# Tuning a helical minibinder against a DUF386 protein

A phenylalanine lies on a strand of a DUF386 family protein from Aerococcaceae, offering its aromatic ring amid isoleucines, loops and acidic side chains. This protein was the target for a 94-residue helical minibinder. Every structure and binding outcome described here was computed, and none was measured.

Target sequence: MILDYLTNLPRYAAIIPRFEQFSQTIMEVAKLPLGRTDLTDVDFINVMEGETLPMEEGMFEYHQNYLDIQIVLSGQEVMQWQNVHQLKEKIPYDASKDIGFLEGNGECVTIKEGMFYLVFPEDAHLPSSHIEQSNAYKKAVVKIKVS

Starting binder: DIDESLLTPRQRSALRMRQIVQYFIEARKRLRREARRTRKAVKEADGEEKERLKKEFRRVLRRIVFAPRRMVQAANRFLNSSGRSDEEAEAEAQ

In silico complex, binder last:
Amino acid sequence: MILDYLTNLPRYAAIIPRFEQFSQTIMEVAKLPLGRTDLTDVDFINVMEGETLPMEEGMFEYHQNYLDIQIVLSGQEVMQWQNVHQLKEKIPYDASKDIGFLEGNGECVTIKEGMFYLVFPEDAHLPSSHIEQSNAYKKAVVKIKVS
Amino acid sequence: DIDESLLTPRQRSALRMRQIVQYFIEARKRLRREARRTRKAVKEADGEEKERLKKEFRRVLRRIVFAPRRMVQAANRFLNSSGRSDEEAEAEAQ
Repeated sequence: MILDYLTNLPRYAAIIPRFEQFSQTIMEVAKLPLGRTDLTDVDFINVMEGETLPMEEGMFEYHQNYLDIQIVLSGQEVMQWQNVHQLKEKIPYDASKDIGFLEGNGECVTIKEGMFYLVFPEDAHLPSSHIEQSNAYKKAVVKIKVS
Repeated sequence: DIDESLLTPRQRSALRMRQIVQYFIEARKRLRREARRTRKAVKEADGEEKERLKKEFRRVLRRIVFAPRRMVQAANRFLNSSGRSDEEAEAEAQ
């Protein structure tokens, strides 16, 4: 897992497939409308708004064919991280949706406005949460195919 | 009981959606039992332990209230996680 400010995203270019093809779009993600924006034939961004939920009722999720770059555009959230091998299967992985759900414990991390976190297939994550107080947020989820 | 290898991708995704819904139904049942136990413990406790248990009880009640929103969130993430339509996913699996 990588956690940094969005302005520093280019330092990770070597580990992000096709980064040069869409880097400018990601660096200007605040200009994108709500909803889906395609980057390539296989890569895309979802821009969304919401309110955080209490962490205890969330499920960890993971992906096998995509990495995520989750960027907080306004507000903040708490996310949990754990290696998938330390968690127990809850809902089996679905290949057509590229998602599975897991249960267990992870590390809580606060993601502030202007920050991103990058998760690989082995990085299970429980996003969009709070410990004590709900927060309104706007964020982008960048999906980059790794297979 | 079901041999998932016999399901189409669309049928398997429908099964996953039902599993998500069922998980949260069962979670709310467990939480309601926990709320009853915690409420009883609050009534029997005194002092600092009683205040700690009241906080725990309020946390359990919030979890019950928010479980439906977590279910909707999980369902939405499941439906929207892939960049491909169901038709595209089925074609690739062939």

In the starting model, target F101 met I20 from the binder's first helix and F78 from its second. Helix 1 also lay against target M59 and I91, while helix 2 ran past target L53 and P54 and paired arginines with E56, E57 and E61. The binder loop that followed rested by target K97. Each trial added mutations to the working design, meaning the best one so far.

## Trial 1: P9S+R12Y+Q19M

On binder helix 1, P9 and R12 only grazed target S96 and D94, respectively, while Q19 rested on I91. Predicted binding fell sharply.

The variant could not be placed reliably on the target, so its contacts offer no explanation. The starting sequence remained the working design.

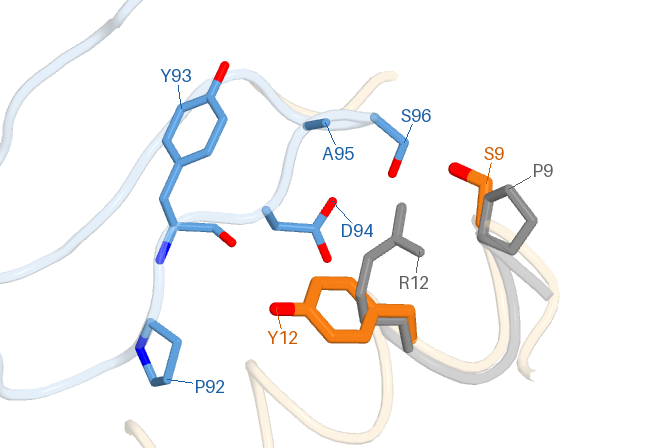
R12Y and P9S overlaid on the earlier pose near target D94 and S96, with old side chains in gray, new ones in orange and target residues in blue. Here and below, any dashes link polar atoms that lie close in one sampled model; the text goes by what most predictions agree on, which may be fewer bonds.

## Trial 2: Q73Y+A74L+R77F

In helix 2, Q73 touched target L53 and A74 skimmed M59 and F101. Binder R77 formed a salt bridge with target E61, hydrogen-bonded to S128 and lay against P127. The three larger or more hydrophobic replacements greatly reduced predicted binding.

Y73 hydrogen-bonded to target E61, L74 met M59 and F101, and F77 met I99 and F101. However, the binder shifted, and its S13 lost hydrogen bonds to target D94 and S96. Three bulky neighbors may have been too much to fit together.

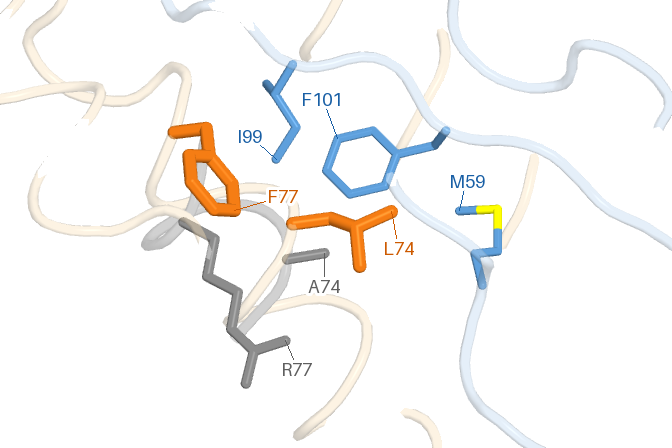
R77F and A74L near target M59, I99 and F101, with the old binder overlaid on the new pose.

## Trial 3: R12F+G83E

Binder R12 brushed target D94, and the backbone of G83, in the loop, hydrogen-bonded to target R36. The result was a large drop in predicted binding.

F12 settled against target D94, but E83 hardly reached R36 and formed no salt bridge. A glutamate may have restricted a loop shape that glycine allowed, though the two mutations were not separated.

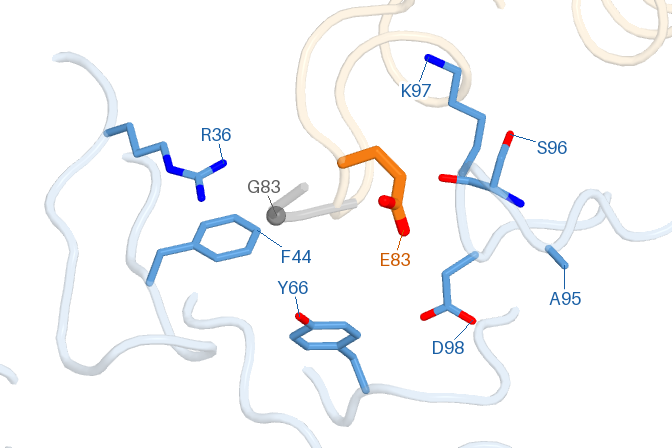
G83E with target R36, F44 and K97 nearby.

## Trial 4: R62Y+R69V+F78Y

Along helix 2, R62 had no lasting partner, R69 leaned on target L53, and F78 nestled among target D94, K97, I99 and F101. Predicted binding improved, and this became the working design.

Y62 lay against target P54 and hydrogen-bonded to H130, while V69 kept the L53 contact. Y78 retained its neighbors and added a hydrogen bond to target D94. Tyrosine plausibly suits such mixed surfaces by combining a ring with a hydroxyl, but no single mutation can take the credit.

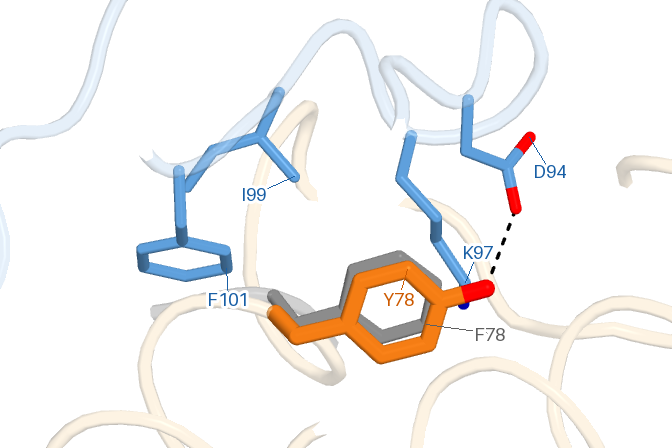
F78Y among target D94, K97, I99 and F101.

## Trial 5: Y23D+R77F+S85Q

Binder Y23, on helix 1, touched target M59 and K90 and hydrogen-bonded to E103. R77 paired with target E61, and loop residue S85 grazed K97. Predicted binding was essentially unchanged, so the working design stayed.

D23 formed a salt bridge with target K90, F77 lay against E61, F101 and P127, and Q85 found no stable partner. New contacts may have offset the lost ones. This also suggests that R77F alone did not explain trial 2.

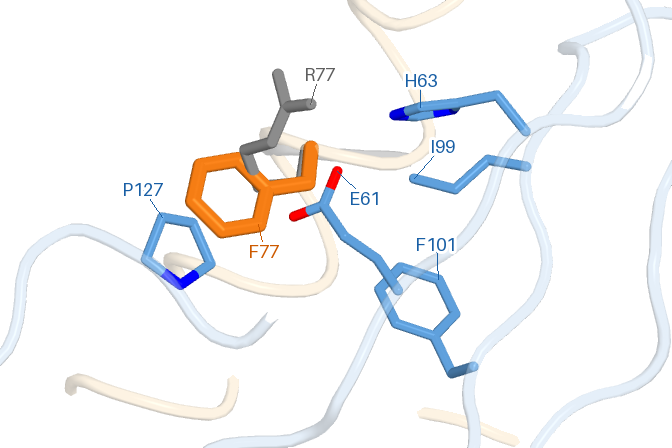
R77F beside target E61, F101 and P127.

## Trial 6: R16F+R63Y

R16, on helix 1, hydrogen-bonded to the target backbone at P92 and Y93. R63, on helix 2, lay along target E56 and E57, forming a salt bridge with the latter. Exchanging both for aromatics reduced predicted binding steeply.

F16 contacted target I91, D94 and F101, while Y63 lay over P54, M55 and E56 and bonded to the M55 backbone. The added packing apparently could not replace the arginines' polar interactions.

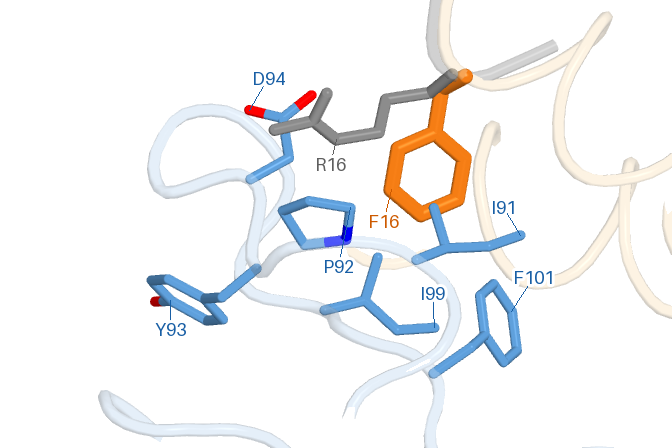
R16F near target I91, P92, Y93, D94 and F101.

## Trial 7: Y78F+S81A+G83M

Binder Y78 hydrogen-bonded to target D94. In the loop, S81 bonded to the backbone of target K97 and touched I99, while G83 now only skimmed R36 and F44. Predicted binding held about level, and the mutations were not kept.

F78 preserved the ring's packing, A81 sat against target K97 and I99, and M83 made no lasting contact. Packing may therefore matter more than hydroxyl groups at binder positions 78 and 81.

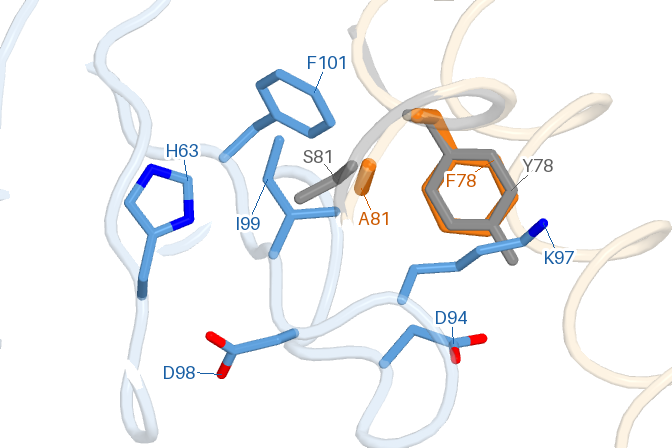
Y78F and S81A beside target D94, K97, I99 and F101.

## Trial 8: R63T+S82Y

Binder R63 held its salt bridge to target E57, while loop residue S82 bonded to the backbone of target S96 and touched K97. This pair reduced predicted binding.

T63 contacted only target E56. Y82 spread across target Y66, K97 and D98, and its backbone bonded to R36. A short, neutral threonine cannot complement the acidic patch, which is a plausible cost, although the bulkier loop may also have contributed.

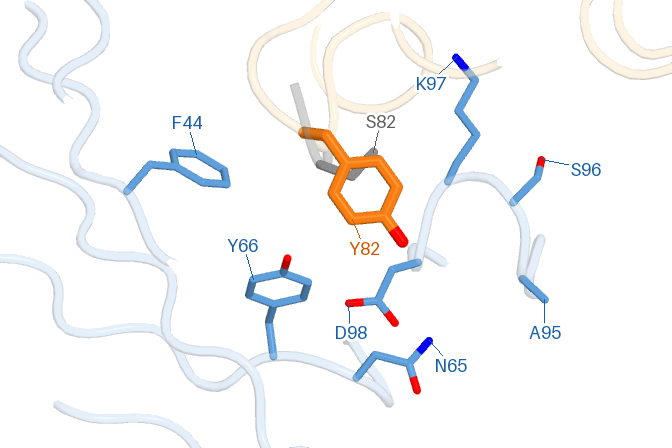
S82Y near target Y66, S96, K97 and D98.

## Trial 9: R16H+Y62K+L79I

Binder R16 bonded to the target backbone at P92 and Y93, Y62 engaged target P54 and H130, and the backbone of L79, on helix 2, bonded to target K97. Predicted binding declined.

H16 touched target I91 and hydrogen-bonded to D94 instead. K62 had no consistent partner, and I79 scarcely met target K97. Each position gave up its original hydrogen bonding, so any of them could have contributed.

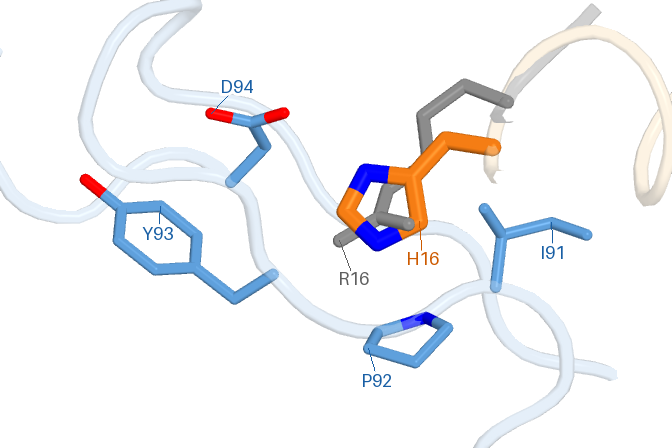
R16H alongside target I91, P92, Y93 and D94.

## Trial 10: R16F+R59I

Binder R16 again started from its bonds to target P92 and Y93. R59, on helix 2, formed a salt bridge with target E56 and bonded to the I131 backbone. A severe loss of predicted binding followed.

F16 lay against target I91, D94 and F101, while I59 made no steady contact. As in trial 6, binder R70 lost its packing with target E57 and G58. The repetition casts suspicion on R16F, though it was never tested alone.

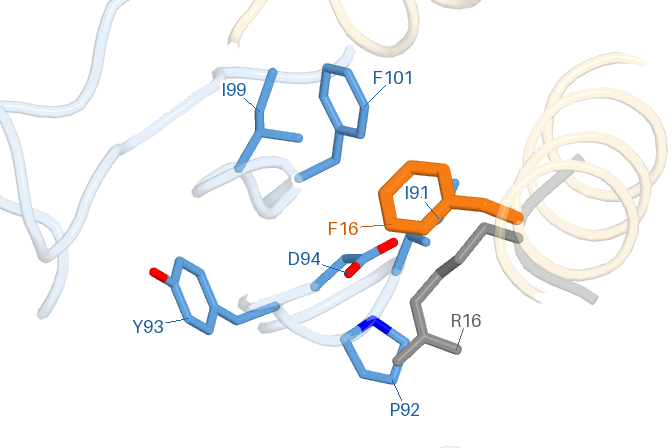
R16F with target I91, P92, Y93 and F101 around it.

## Trial 11: Y23N+A74P+R84W

Binder Y23 contacted target M59, K90 and E103, and A74 lightly touched M59 and F101. Loop residue R84 hydrogen-bonded with target S96 and K97. Predicted binding was greatly reduced.

No dependable pose emerged, leaving no new contacts to interpret. Proline lacks the backbone NH that a helix relies on, so disruption of helix 2 is one possible cause.

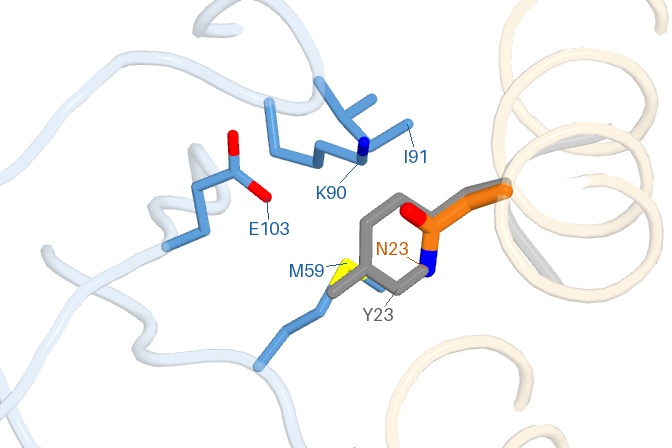
Y23N with target M59, K90, I91 and E103.

## Trial 12: R12V+S13F

Early in helix 1, R12 rested on target D94 and S13 just reached K97. There was little change in predicted binding, and the working design stood.

V12 drew back to a glancing contact with target D94, while F13 leaned on K97. Binder D86 lost its salt bridge to that lysine. These positions seem tolerant, or their gains and losses may have canceled.

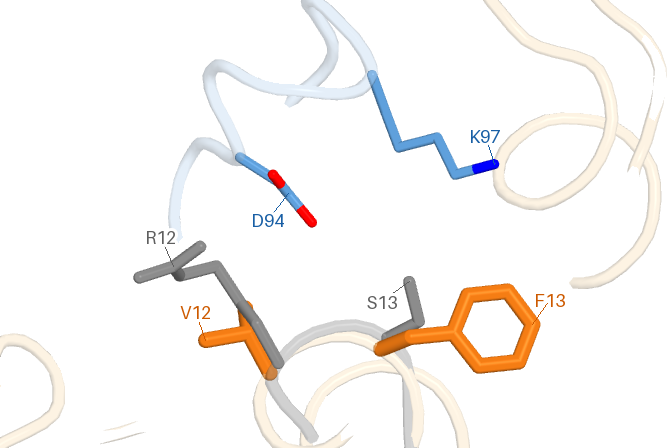
R12V and S13F next to target D94 and K97.

## Trial 13: R59Y+A74L

Binder R59 linked target E56 and the I131 backbone, while the small A74 barely reached target M59 and F101. Together, these mutations improved predicted binding and were carried forward.

Y59 gave up the salt bridge but kept the bond to target I131, and L74 packed against target M59. Binder Y62 and R63 gained packing with target H130 and P54, respectively. Leucine may have filled spare room beside the methionine, this time without the aromatic neighbors of trial 2, but its share was not isolated.

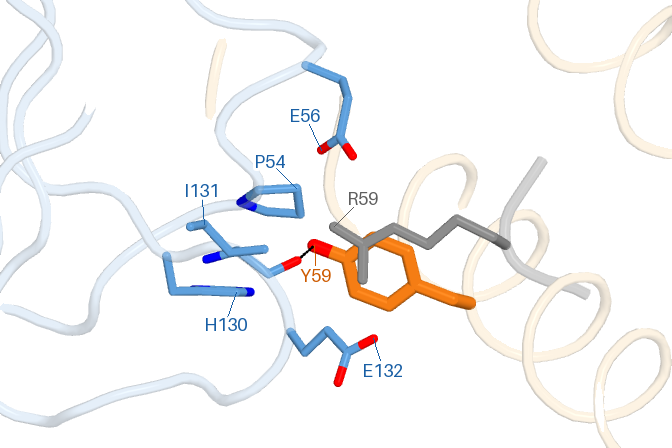
R59Y near target E56, H130 and I131.

## Trial 14: Q19P+L74K

Binder Q19 rested on target I91, and the newly installed L74 on target M59. Predicted binding dropped far below that of the working design.

P19 still touched target I91. K74 kept contact with target M59, bonded to its backbone and formed a salt bridge with E56. Those interactions may have been outweighed by proline straining helix 1, or by the cost of removing water from a charged lysine.

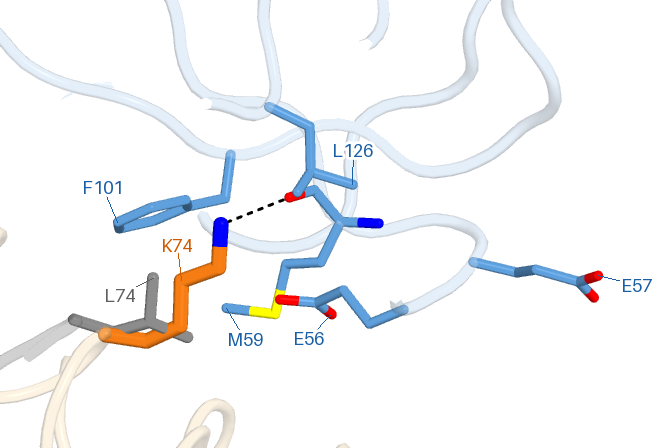
L74K among target E56, M59 and F101.

## Trial 15: Y59D+R77T

Binder Y59 bonded to the backbone of target I131. R77 engaged target E61, P127 and S128, but also sat near the positively charged K139. Predicted binding came out about the same, and the variant was not adopted.

D59 had no stable contact, and T77 only brushed target E61 and I99. Neither old side chain appears essential. For R77, repulsion from target K139 may have offset some of the salt bridge's value.

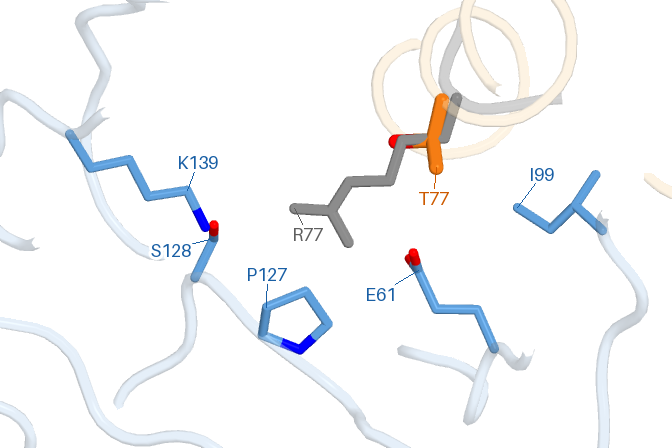
R77T near target E61, P127, S128 and K139.

## Trial 16: R63L+Q73M

Binder R63 now touched target P54 and formed salt bridges with both E56 and E57, while Q73 lay on target L53. With both made hydrophobic, predicted binding was reduced.

L63 kept contact with target P54 and E56 but lost the salt bridges, and M73 stayed on L53. The missing positive charge is the likelier cause, consistent with trials 6 and 8.

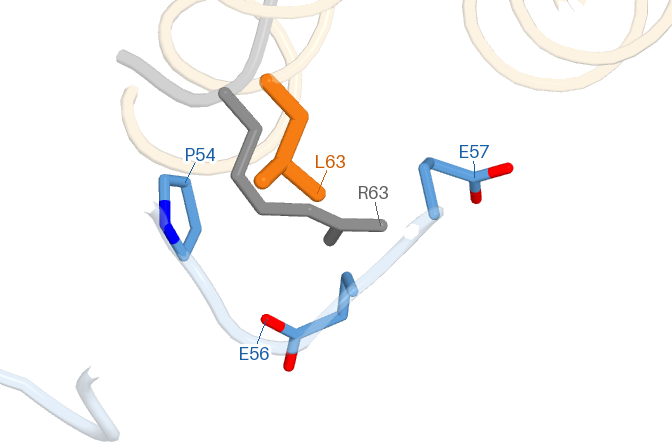
R63L beside target P54, E56 and E57.

## What this target wants from a binder

The best design came from trial 13 and carried R59Y+R62Y+R69V+A74L+F78Y. Its predicted binding was greatly improved over the start, and its interface was modelled with confidence.

Final binder: DIDESLLTPRQRSALRMRQIVQYFIEARKRLRREARRTRKAVKEADGEEKERLKKEFRYVLYRIVFAPVRMVQLANRYLNSSGRSDEEAEAEAQ

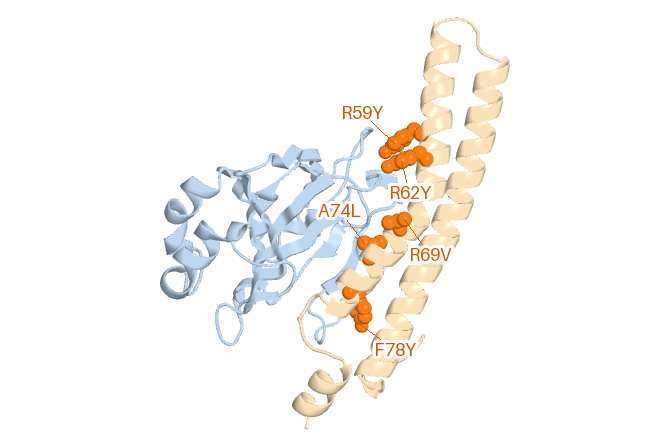
The final complex, with the target in pale blue, the binder in pale orange and side chains that differ from the start as orange spheres.

Because mutations always came in groups, preferences at single positions remain inferences. The predictions favor arginine at binder position 16, to hydrogen-bond with the target backbone at P92 and Y93, and at 63, to pair with target E56 and E57. Every variant replacing either had reduced predicted binding.

They also favor a tyrosine at binder position 62 against target P54 and H130, a leucine at 74 against target M59, and an aromatic ring at 78 beside target I99 and F101, where phenylalanine or tyrosine served. Valine at 69 was enough to keep contact with target L53. Binder positions 12, 13, 59, 77 and 81 each accepted different chemistry in at least one combination.

The predictions argue against prolines within the two contacting helices, a charge at binder position 74, and bulky replacements at 73, 74 and 77 all at once. They favor adding packing where there is room while keeping R16 and R63 engaged with the target.